# Swapping residues in a nanobody against a DUF1653 protein

The target was a DUF1653 domain-containing protein from Betaproteobacteria.

Target sequence: MNTTAKFQAGDQLIHLKSGGLYRVIGLGKIEANLEDVYVYEAMRNQTLWVRPKAEMEDGRFVRQIG

Starting nanobody, numbered sequentially rather than by an antibody scheme: QVQLQESGGGLVQAGGSLRLSCAASGSSFSIYTFGWYRQAPGKEREFVAGISRRSRTNYADSVKGRFTISRDNAKNTVYLQMNSLKPEDTAVYYCAVFNLAGLGVFVDTPNLYAYWGQGTQVTVSS

The predicted pose of the binder on its target:
Amino acid sequence: MNTTAKFQAGDQLIHLKSGGLYRVIGLGKIEANLEDVYVYEAMRNQTLWVRPKAEMEDGRFVRQIG
Amino acid sequence: QVQLQESGGGLVQAGGSLRLSCAASGSSFSIYTFGWYRQAPGKEREFVAGISRRSRTNYADSVKGRFTISRDNAKNTVYLQMNSLKPEDTAVYYCAVFNLAGLGVFVDTPNLYAYWGQGTQVTVSS
Repeated sequence: MNTTAKFQAGDQLIHLKSGGLYRVIGLGKIEANLEDVYVYEAMRNQTLWVRPKAEMEDGRFVRQIG
Repeated sequence: QVQLQESGGGLVQAGGSLRLSCAASGSSFSIYTFGWYRQAPGKEREFVAGISRRSRTNYADSVKGRFTISRDNAKNTVYLQMNSLKPEDTAVYYCAVFNLAGLGVFVDTPNLYAYWGQGTQVTVSS
């Protein structure tokens, strides 16, 4: 399922436009239409977010290195 | 708080069938999305099937056409009907509910936001 995913569960990401920090919870599918999504959380307040896979991987997020 | 208990596992010949049950205790059964997962020895837990509060379903490709997930809100129970079983279906099967604040998502990977049952062994002999 996730062998082609740009990000994996546990990855810490920076949202470039806002500077916000997020952690990937995992991949999944929207119940209504089975669209591929990421589930992720804001590290500041643990708010959960859902975003289409293609949007998540379009360059707006970068993995935090080292 | 949700407690989950799986049952219905056992030993079955290839080509056979089993029906697993997942009894949930606690309030709010009808608002949860449930999943069945399985873990073979030495492997990571993997998604098998999910069912939303509105009974929409999702299946792993490896089980489509052979397994059916269903739910009975009156009995607070989720079921997995497993037909045409193969030796590669041998695993411990877990029922899970995810504390994802009603996001409307089937989750492919296990995570810390899930409540899990203790599992039931399914063994399929050739």

All structures and effects on binding described here were computed, not measured.

## T33N

Thr33, in the nanobody's CDR1, hydrogen-bonded to and rested against Glu31 in a target loop. The swap to asparagine was predicted to diminish binding greatly, so the starting sequence remained the working design. The mutant could not be placed reliably on the target. Asparagine can also donate hydrogen bonds, but its different shape may have suited this spot poorly.

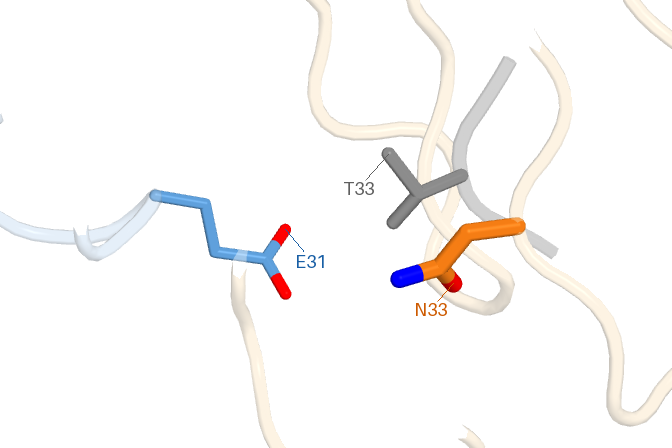
T33N beside target Glu31, with the old side chain gray, the new one orange and target residues blue. Only one of the repeated predictions is pictured each time, with dashes for its possible hydrogen bonds; the description keeps to bonds found in a majority of the models.

## D108L

Asp108 in CDR3 touched target Met1 and Leu27, and its backbone hydrogen-bonded to that of Leu27. With leucine here, predicted binding was stronger, and the mutant became the working design.

Leu108 kept the backbone bond and lay along target Leu27, Gly28 and Lys29. Next door, the binder's Thr109 gained contact with Gly26 and a hydrogen bond to the Leu27 backbone. Fuller coverage of this target strand probably explained the gain.

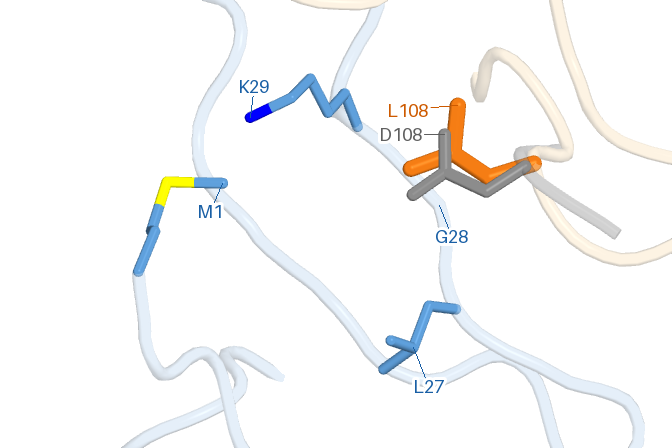
D108L with target Met1, Leu27, Gly28 and Lys29.

## T33N with Leu108 in place

The same CDR1 swap was made in the new working design, where Thr33 still hydrogen-bonded to target Glu31. It was predicted to be harmful and was dropped.

Asn33 made no lasting contact with the target. Nearby contacts shifted too: the binder's Arg56 gained a hydrogen bond to the Glu31 backbone but stopped resting on Ala32, and Asn58 left Leu34. Threonine's hydroxyl seemed to meet Glu31 in a way the amide could not copy.

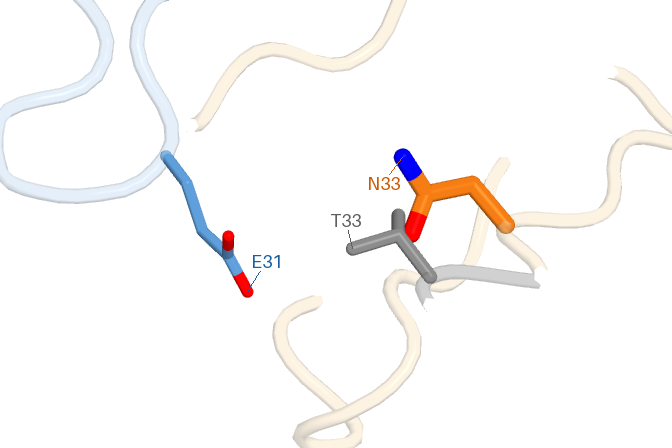
T33N next to target Glu31.

## F106Y

Phe106 in CDR3 paired its backbone with target Lys29 and pressed against Glu31 and Leu34. The tyrosine mutant was predicted to bind far worse and was set aside. No trustworthy complex emerged. Since tyrosine adds only a hydroxyl, the ring may have occupied a space with little room for extra atoms.

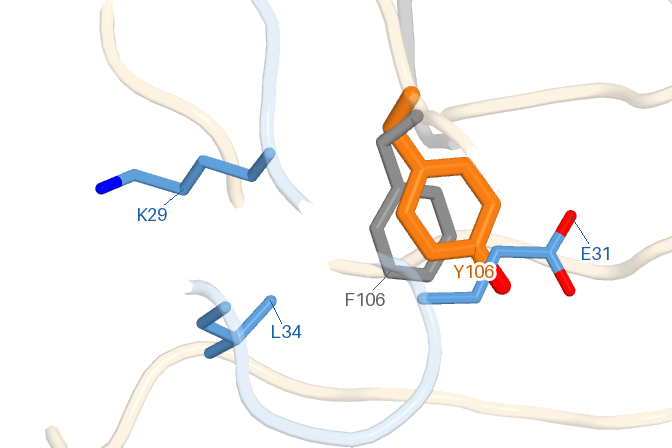
F106Y with target Lys29, Glu31 and Leu34.

## R56Y + V105I + T109S

Arg56 in CDR2 touched target Ala32 and hydrogen-bonded to its backbone. In CDR3, Val105 sat against target Gly28, Val37 and Val50, while Thr109 touched Gly26 and bonded to the Leu27 backbone.

Together the swaps were predicted to be very harmful, and none was kept. The binding arrangement became uncertain. Isoleucine might have crowded the valine's site, or serine might have loosened the strand contact, but this mutant could not separate the causes.

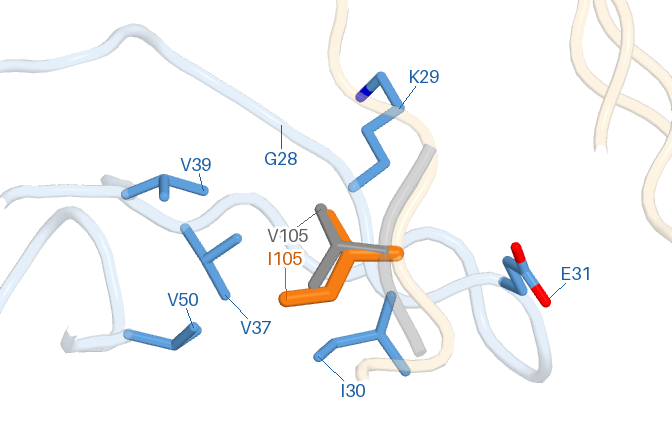
V105I among target Gly28, Lys29, Ile30, Glu31, Val37, Val39 and Val50.

## S52H

Ser52 in CDR2 lay against target Glu31. Predicted binding was much weaker with histidine, so serine stayed. The model found no convincing placement for this mutant, perhaps because a ring was too bulky for a spot where a small side chain already reached the target.

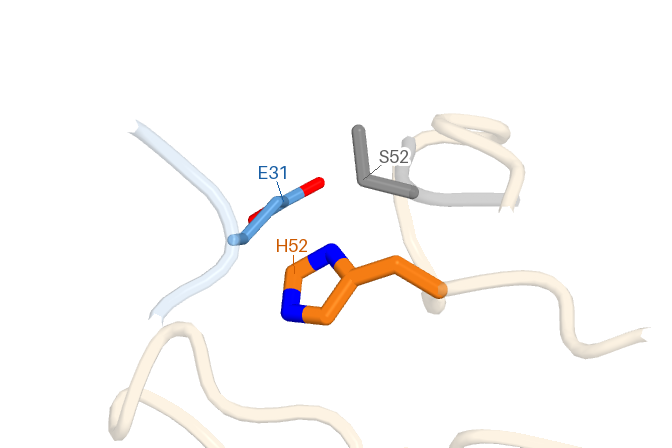
S52H beside target Glu31.

## T33G

Glycine removed the side chain through which the binder's Thr33 touched and hydrogen-bonded to target Glu31. This mutant was far inferior by the score and was discarded. It had no dependable binding arrangement. As with asparagine, losing threonine's fit to Glu31 was a likely cause, although glycine's flexibility could also have mattered.

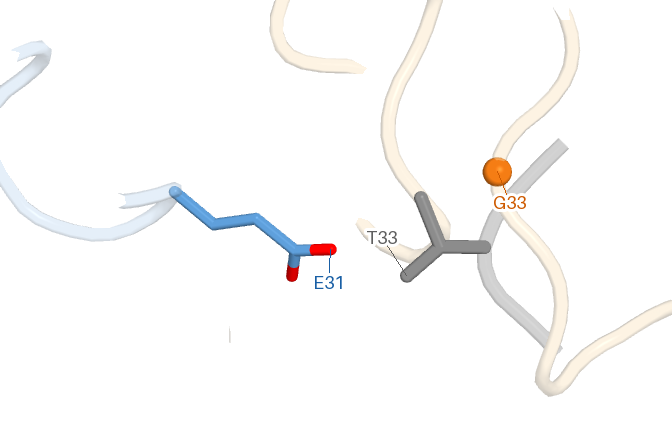
T33G and target Glu31.

## A101S

Ala101 in CDR3 had no consistent contact with the target. Replacing it with serine was predicted to boost binding, and the swap joined the working design. Ser101 made no stable contact either, so the interface did not explain the gain.

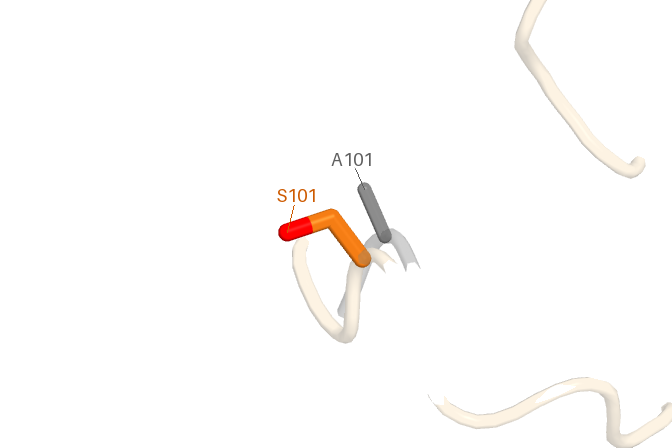
A101S, with no target residue near enough to be drawn.

## L108E

The binder's Leu108 ran along target Leu27, Gly28 and Lys29, with a backbone bond to Leu27. Glutamate left predicted binding about the same, and leucine was retained.

Glu108 preserved the backbone bond and the contacts with Gly28 and Lys29, though it no longer nestled against Leu27. A negative charge was thus tolerated, suggesting that leucine's advantage over aspartate came from shape and reach more than from removing the charge.

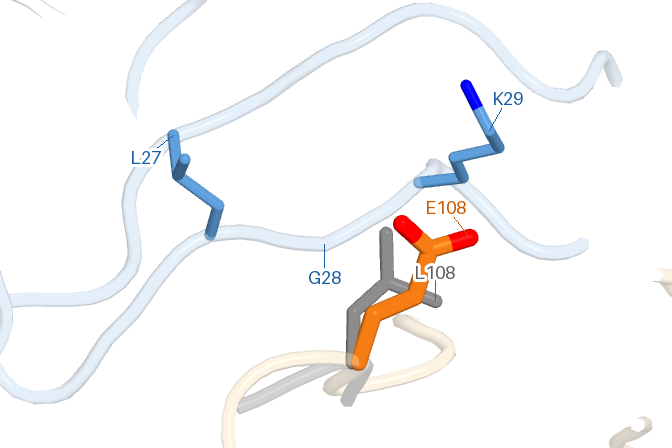
L108E with target Leu27, Gly28 and Lys29.

## N58L + G104R + V107M

Asn58 in CDR2 touched target Leu34. In CDR3, Gly104 made a backbone-to-backbone hydrogen bond with Glu31, and Val107 only grazed Leu27 and Gly28. The combined mutant was predicted to bind far better, and all three swaps entered the working design.

Leu58 reached target Lys29 as well as Leu34. Arg104 kept the backbone bond while leaning on Glu31 and forming a salt bridge with it. Met107 extended to Gly26 and Val39. The binder's Val105 also gained Val39, although it and Leu103 lost Val50. Charge pairing and added nonpolar contact were both plausible contributors, but no single swap could be credited.

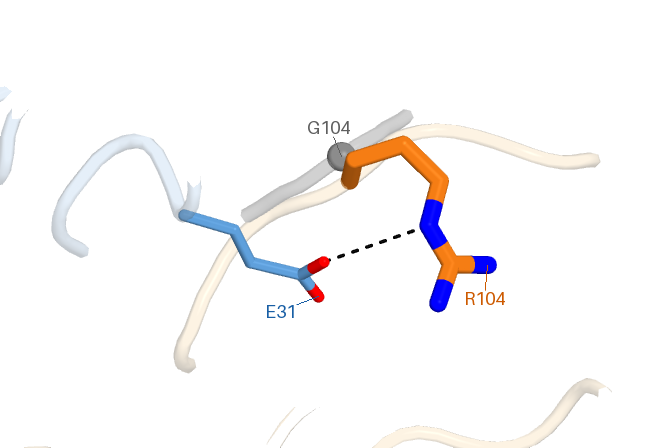
G104R beside target Glu31.

## L108W

Tryptophan replaced the binder's Leu108, which covered target Leu27, Gly28 and Lys29. The swap was predicted to diminish binding and was not adopted.

Trp108 held those contacts and the backbone bond, and added Met1, while the binder's Leu103 regained Val50. However, Arg104 lost its salt bridge to Glu31. The large ring may have shifted CDR3, giving up a useful interaction despite touching more of the target.

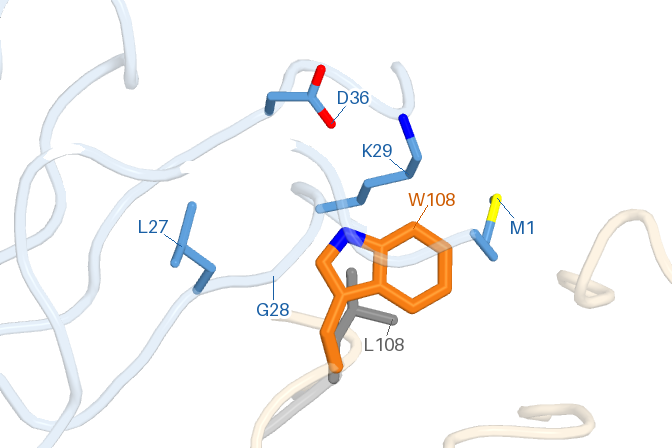
L108W with target Met1, Leu27, Gly28, Lys29 and Asp36.

## S101F + R104Q + Y113R

These swaps all fell in CDR3. Ser101 just brushed target Leu48, and Arg104 formed the salt bridge and backbone bond with Glu31. Tyr113 rested on Ile25 and Leu48 and hydrogen-bonded to Glu41.

Predicted binding was far weaker, leaving the working design unchanged. No reliable complex was obtained. Glutamine could not supply the charge for a salt bridge, arginine lacked tyrosine's ring, and phenylalanine added bulk, so any of them might have contributed.

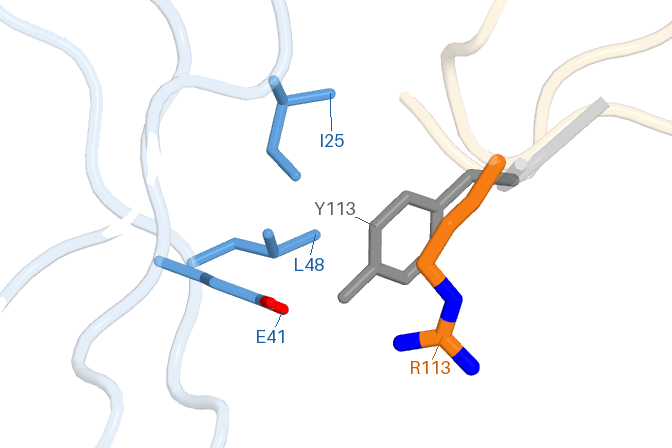
Y113R, overlaid on the earlier design's pose, with target Ile25, Glu41 and Leu48.

## R56Y

By this stage the binder's Arg56 only skimmed target Glu31 and Ala32. Tyrosine on its own was predicted to be harmless but no real help, so arginine stayed.

Tyr56 settled against Ala32, and the binder's Leu103 picked up Val50. This tolerance cast suspicion on V105I or T109S in the earlier combination, although the surrounding sequence had changed since then.

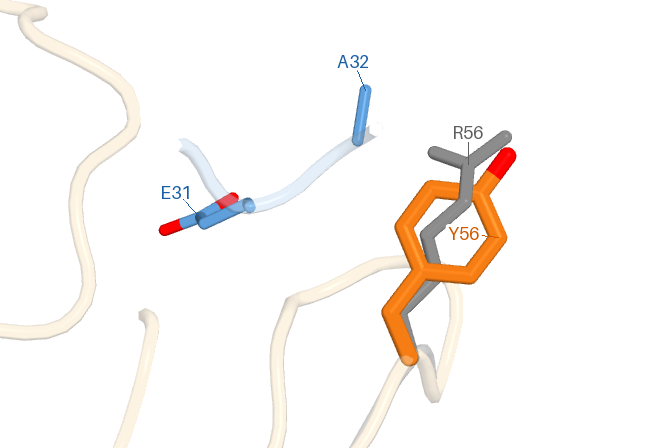
R56Y near target Glu31 and Ala32.

## M107R

Met107 in CDR3 lay against target Gly26 and Val39. Arginine was predicted to weaken binding sharply and was rejected. The mutant's position on the target was uncertain. Both side chains are long and flexible, but arginine probably brought a charge to a nonpolar patch that could not compensate for burying it.

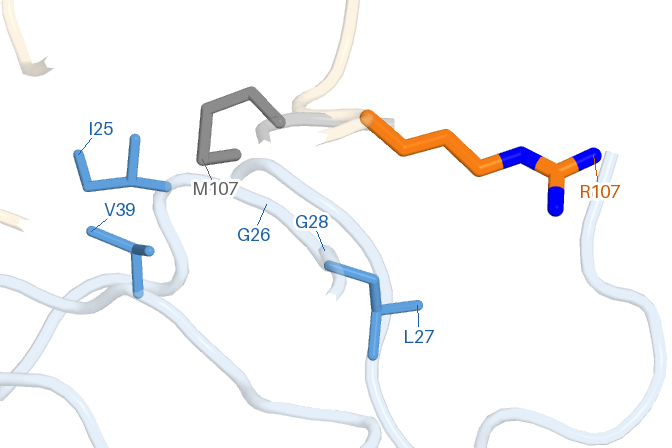
M107R with target Ile25, Gly26, Leu27, Gly28 and Val39.

## V105N + F106I + Y113G

The binder's Val105 contacted target Gly28, Val37 and Val39, and its backbone bonded to Glu31. Phe106 paired with the Lys29 backbone and touched Glu31 and Leu34, while Tyr113 engaged Ile25, Leu48 and Glu41.

By the score this mutant was far inferior, and it went no further. It yielded no credible complex. The swaps put a polar group among target valines and removed two aromatic rings, all plausible costs that could not be told apart here.

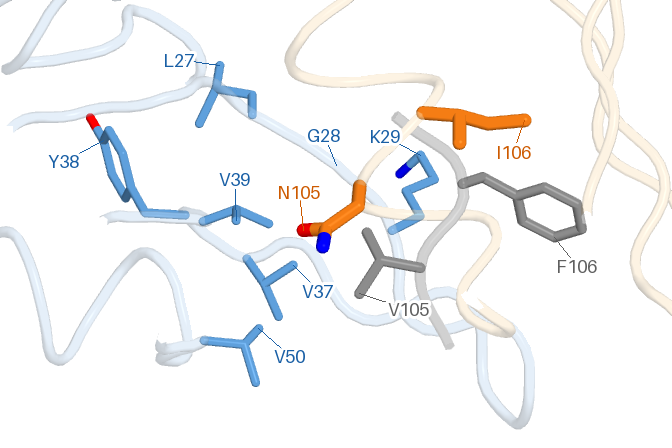
V105N + F106I, overlaid on the earlier design's pose, with target Leu27, Gly28, Lys29, Val37, Tyr38, Val39 and Val50.

## L103W

Leu103 in CDR3 touched target Leu48. The tryptophan mutant was predicted to bind about equally well, and the working design kept leucine.

Trp103 hydrogen-bonded to the Leu48 backbone and lay against Trp49 and Val50, while the binder's Val105 exchanged Val39 for Val50. There appeared to be room for a large ring, but the rearranged contacts brought no net benefit.

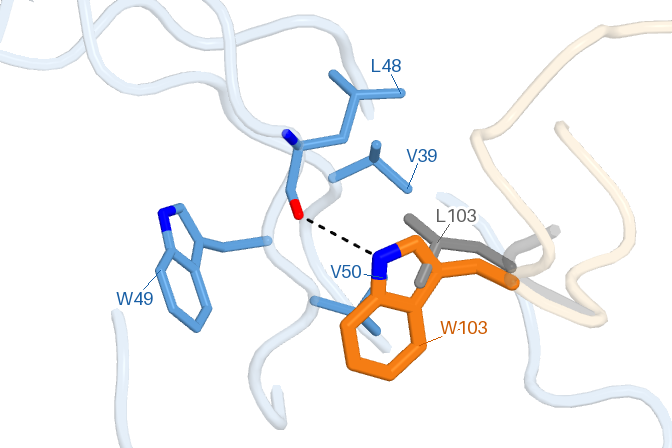
L103W with target Val39, Leu48, Trp49 and Val50.

## S52P + L108W + Y113L

In the binder, Ser52 touched target Glu31, Leu108 followed the strand from Leu27 to Lys29, and Tyr113 met Ile25, Leu48 and Glu41. This combination was predicted to be strongly harmful and was not carried forward.

Pro52 hardly reached Glu31, and the binder's Thr33 lost its hold on that residue. Trp108 again added Met1, while Leu113 kept only Ile25. New contacts elsewhere with Val50 and Leu27 apparently did not compensate. L108W had been unfavorable alone, and the losses at both target glutamates may have deepened the decline.

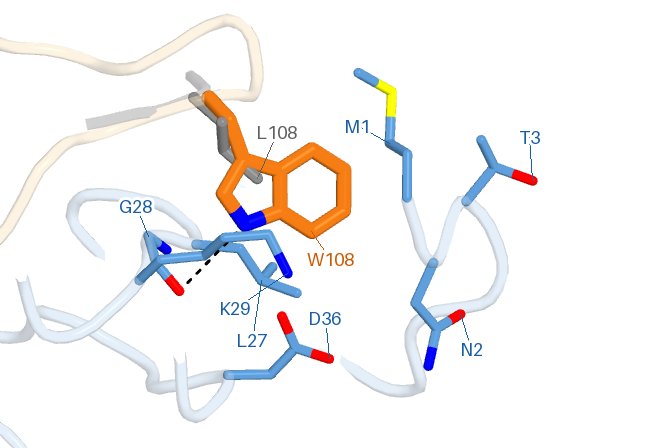
L108W with target Met1, Asn2, Thr3, Leu27, Gly28, Lys29 and Asp36.

## Y113G

This swap alone removed the binder side chain that lay on target Ile25 and Leu48 and hydrogen-bonded to Glu41. The mutant was predicted to bind worse, so tyrosine remained.

Gly113 had no persistent target contact. The binder's Met107 reached Ile25 and Leu103 reached Val50, but Arg104 lost its salt bridge, Thr33 no longer pressed on Glu31, and Thr109 left Gly26. Tyrosine probably helped to steady the wider interface as well as making its own contacts.

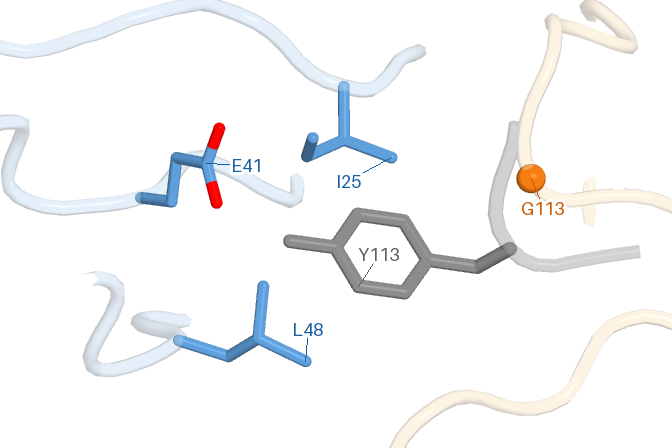
Y113G with target Ile25, Glu41 and Leu48.

## L58N

The binder's Leu58, which touched target Lys29 and Leu34, was returned to its original asparagine. Predicted binding was essentially unchanged, and leucine was left in place.

Asn58 retained only Leu34. The Lys29 contact therefore seemed dispensable, and the large gain from N58L + G104R + V107M probably came from one or both CDR3 swaps.

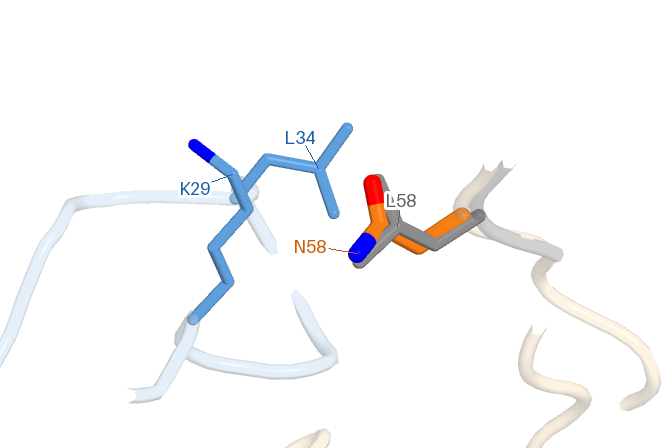
L58N beside target Lys29 and Leu34.

## The final design and what the target wants

The best design overall carried N58L + A101S + G104R + V107M + D108L. It was predicted to bind far better than the starting nanobody, with a confidently modelled interface.

Final sequence: QVQLQESGGGLVQAGGSLRLSCAASGSSFSIYTFGWYRQAPGKEREFVAGISRRSRTLYADSVKGRFTISRDNAKNTVYLQMNSLKPEDTAVYYCAVFNLSGLRVFMLTPNLYAYWGQGTQVTVSS

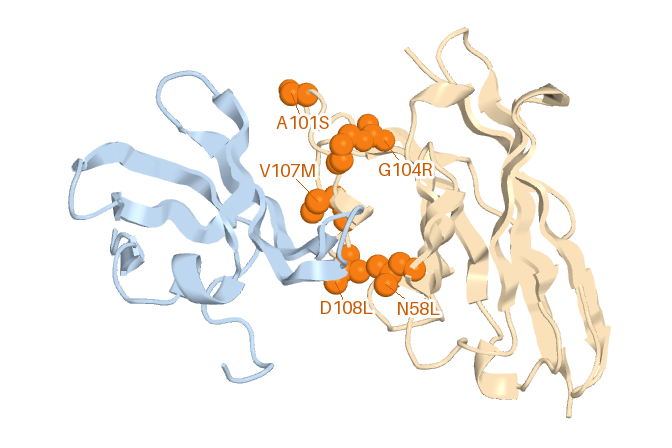
The whole final complex, with the target pale blue, the binder pale orange and side chains that differ from the start as orange spheres.

The predictions favored a CDR3 that ran along the target's Ile25 to Glu31 stretch, making backbone hydrogen bonds from binder positions 104, 106, 108 and 109. Around target Glu31, they favored Thr33's hydroxyl, a small Ser52 and a positively charged Arg104. The nonpolar surface around target Val37 and Val39 suited Val105 and Met107, although the benefits of Arg104 and Met107 were never separated.

Binder position 106 did best with phenylalanine against target Leu34, and position 113 with tyrosine, which offered a ring to Ile25 and Leu48 and a hydrogen bond to Glu41. Position 108 preferred a medium-sized side chain, either leucine or glutamate. Serine was favored at 101 for unclear reasons, while 56, 58 and 103 tolerated the alternatives tried alone.

The predictions argued against replacing Thr33, stripping Tyr113's side chain, adding bulk at 52 or 108, adding a hydroxyl at 106, or placing a positive charge at 107. Extra contacts did not reliably help, especially when the hold on target Glu31 slipped.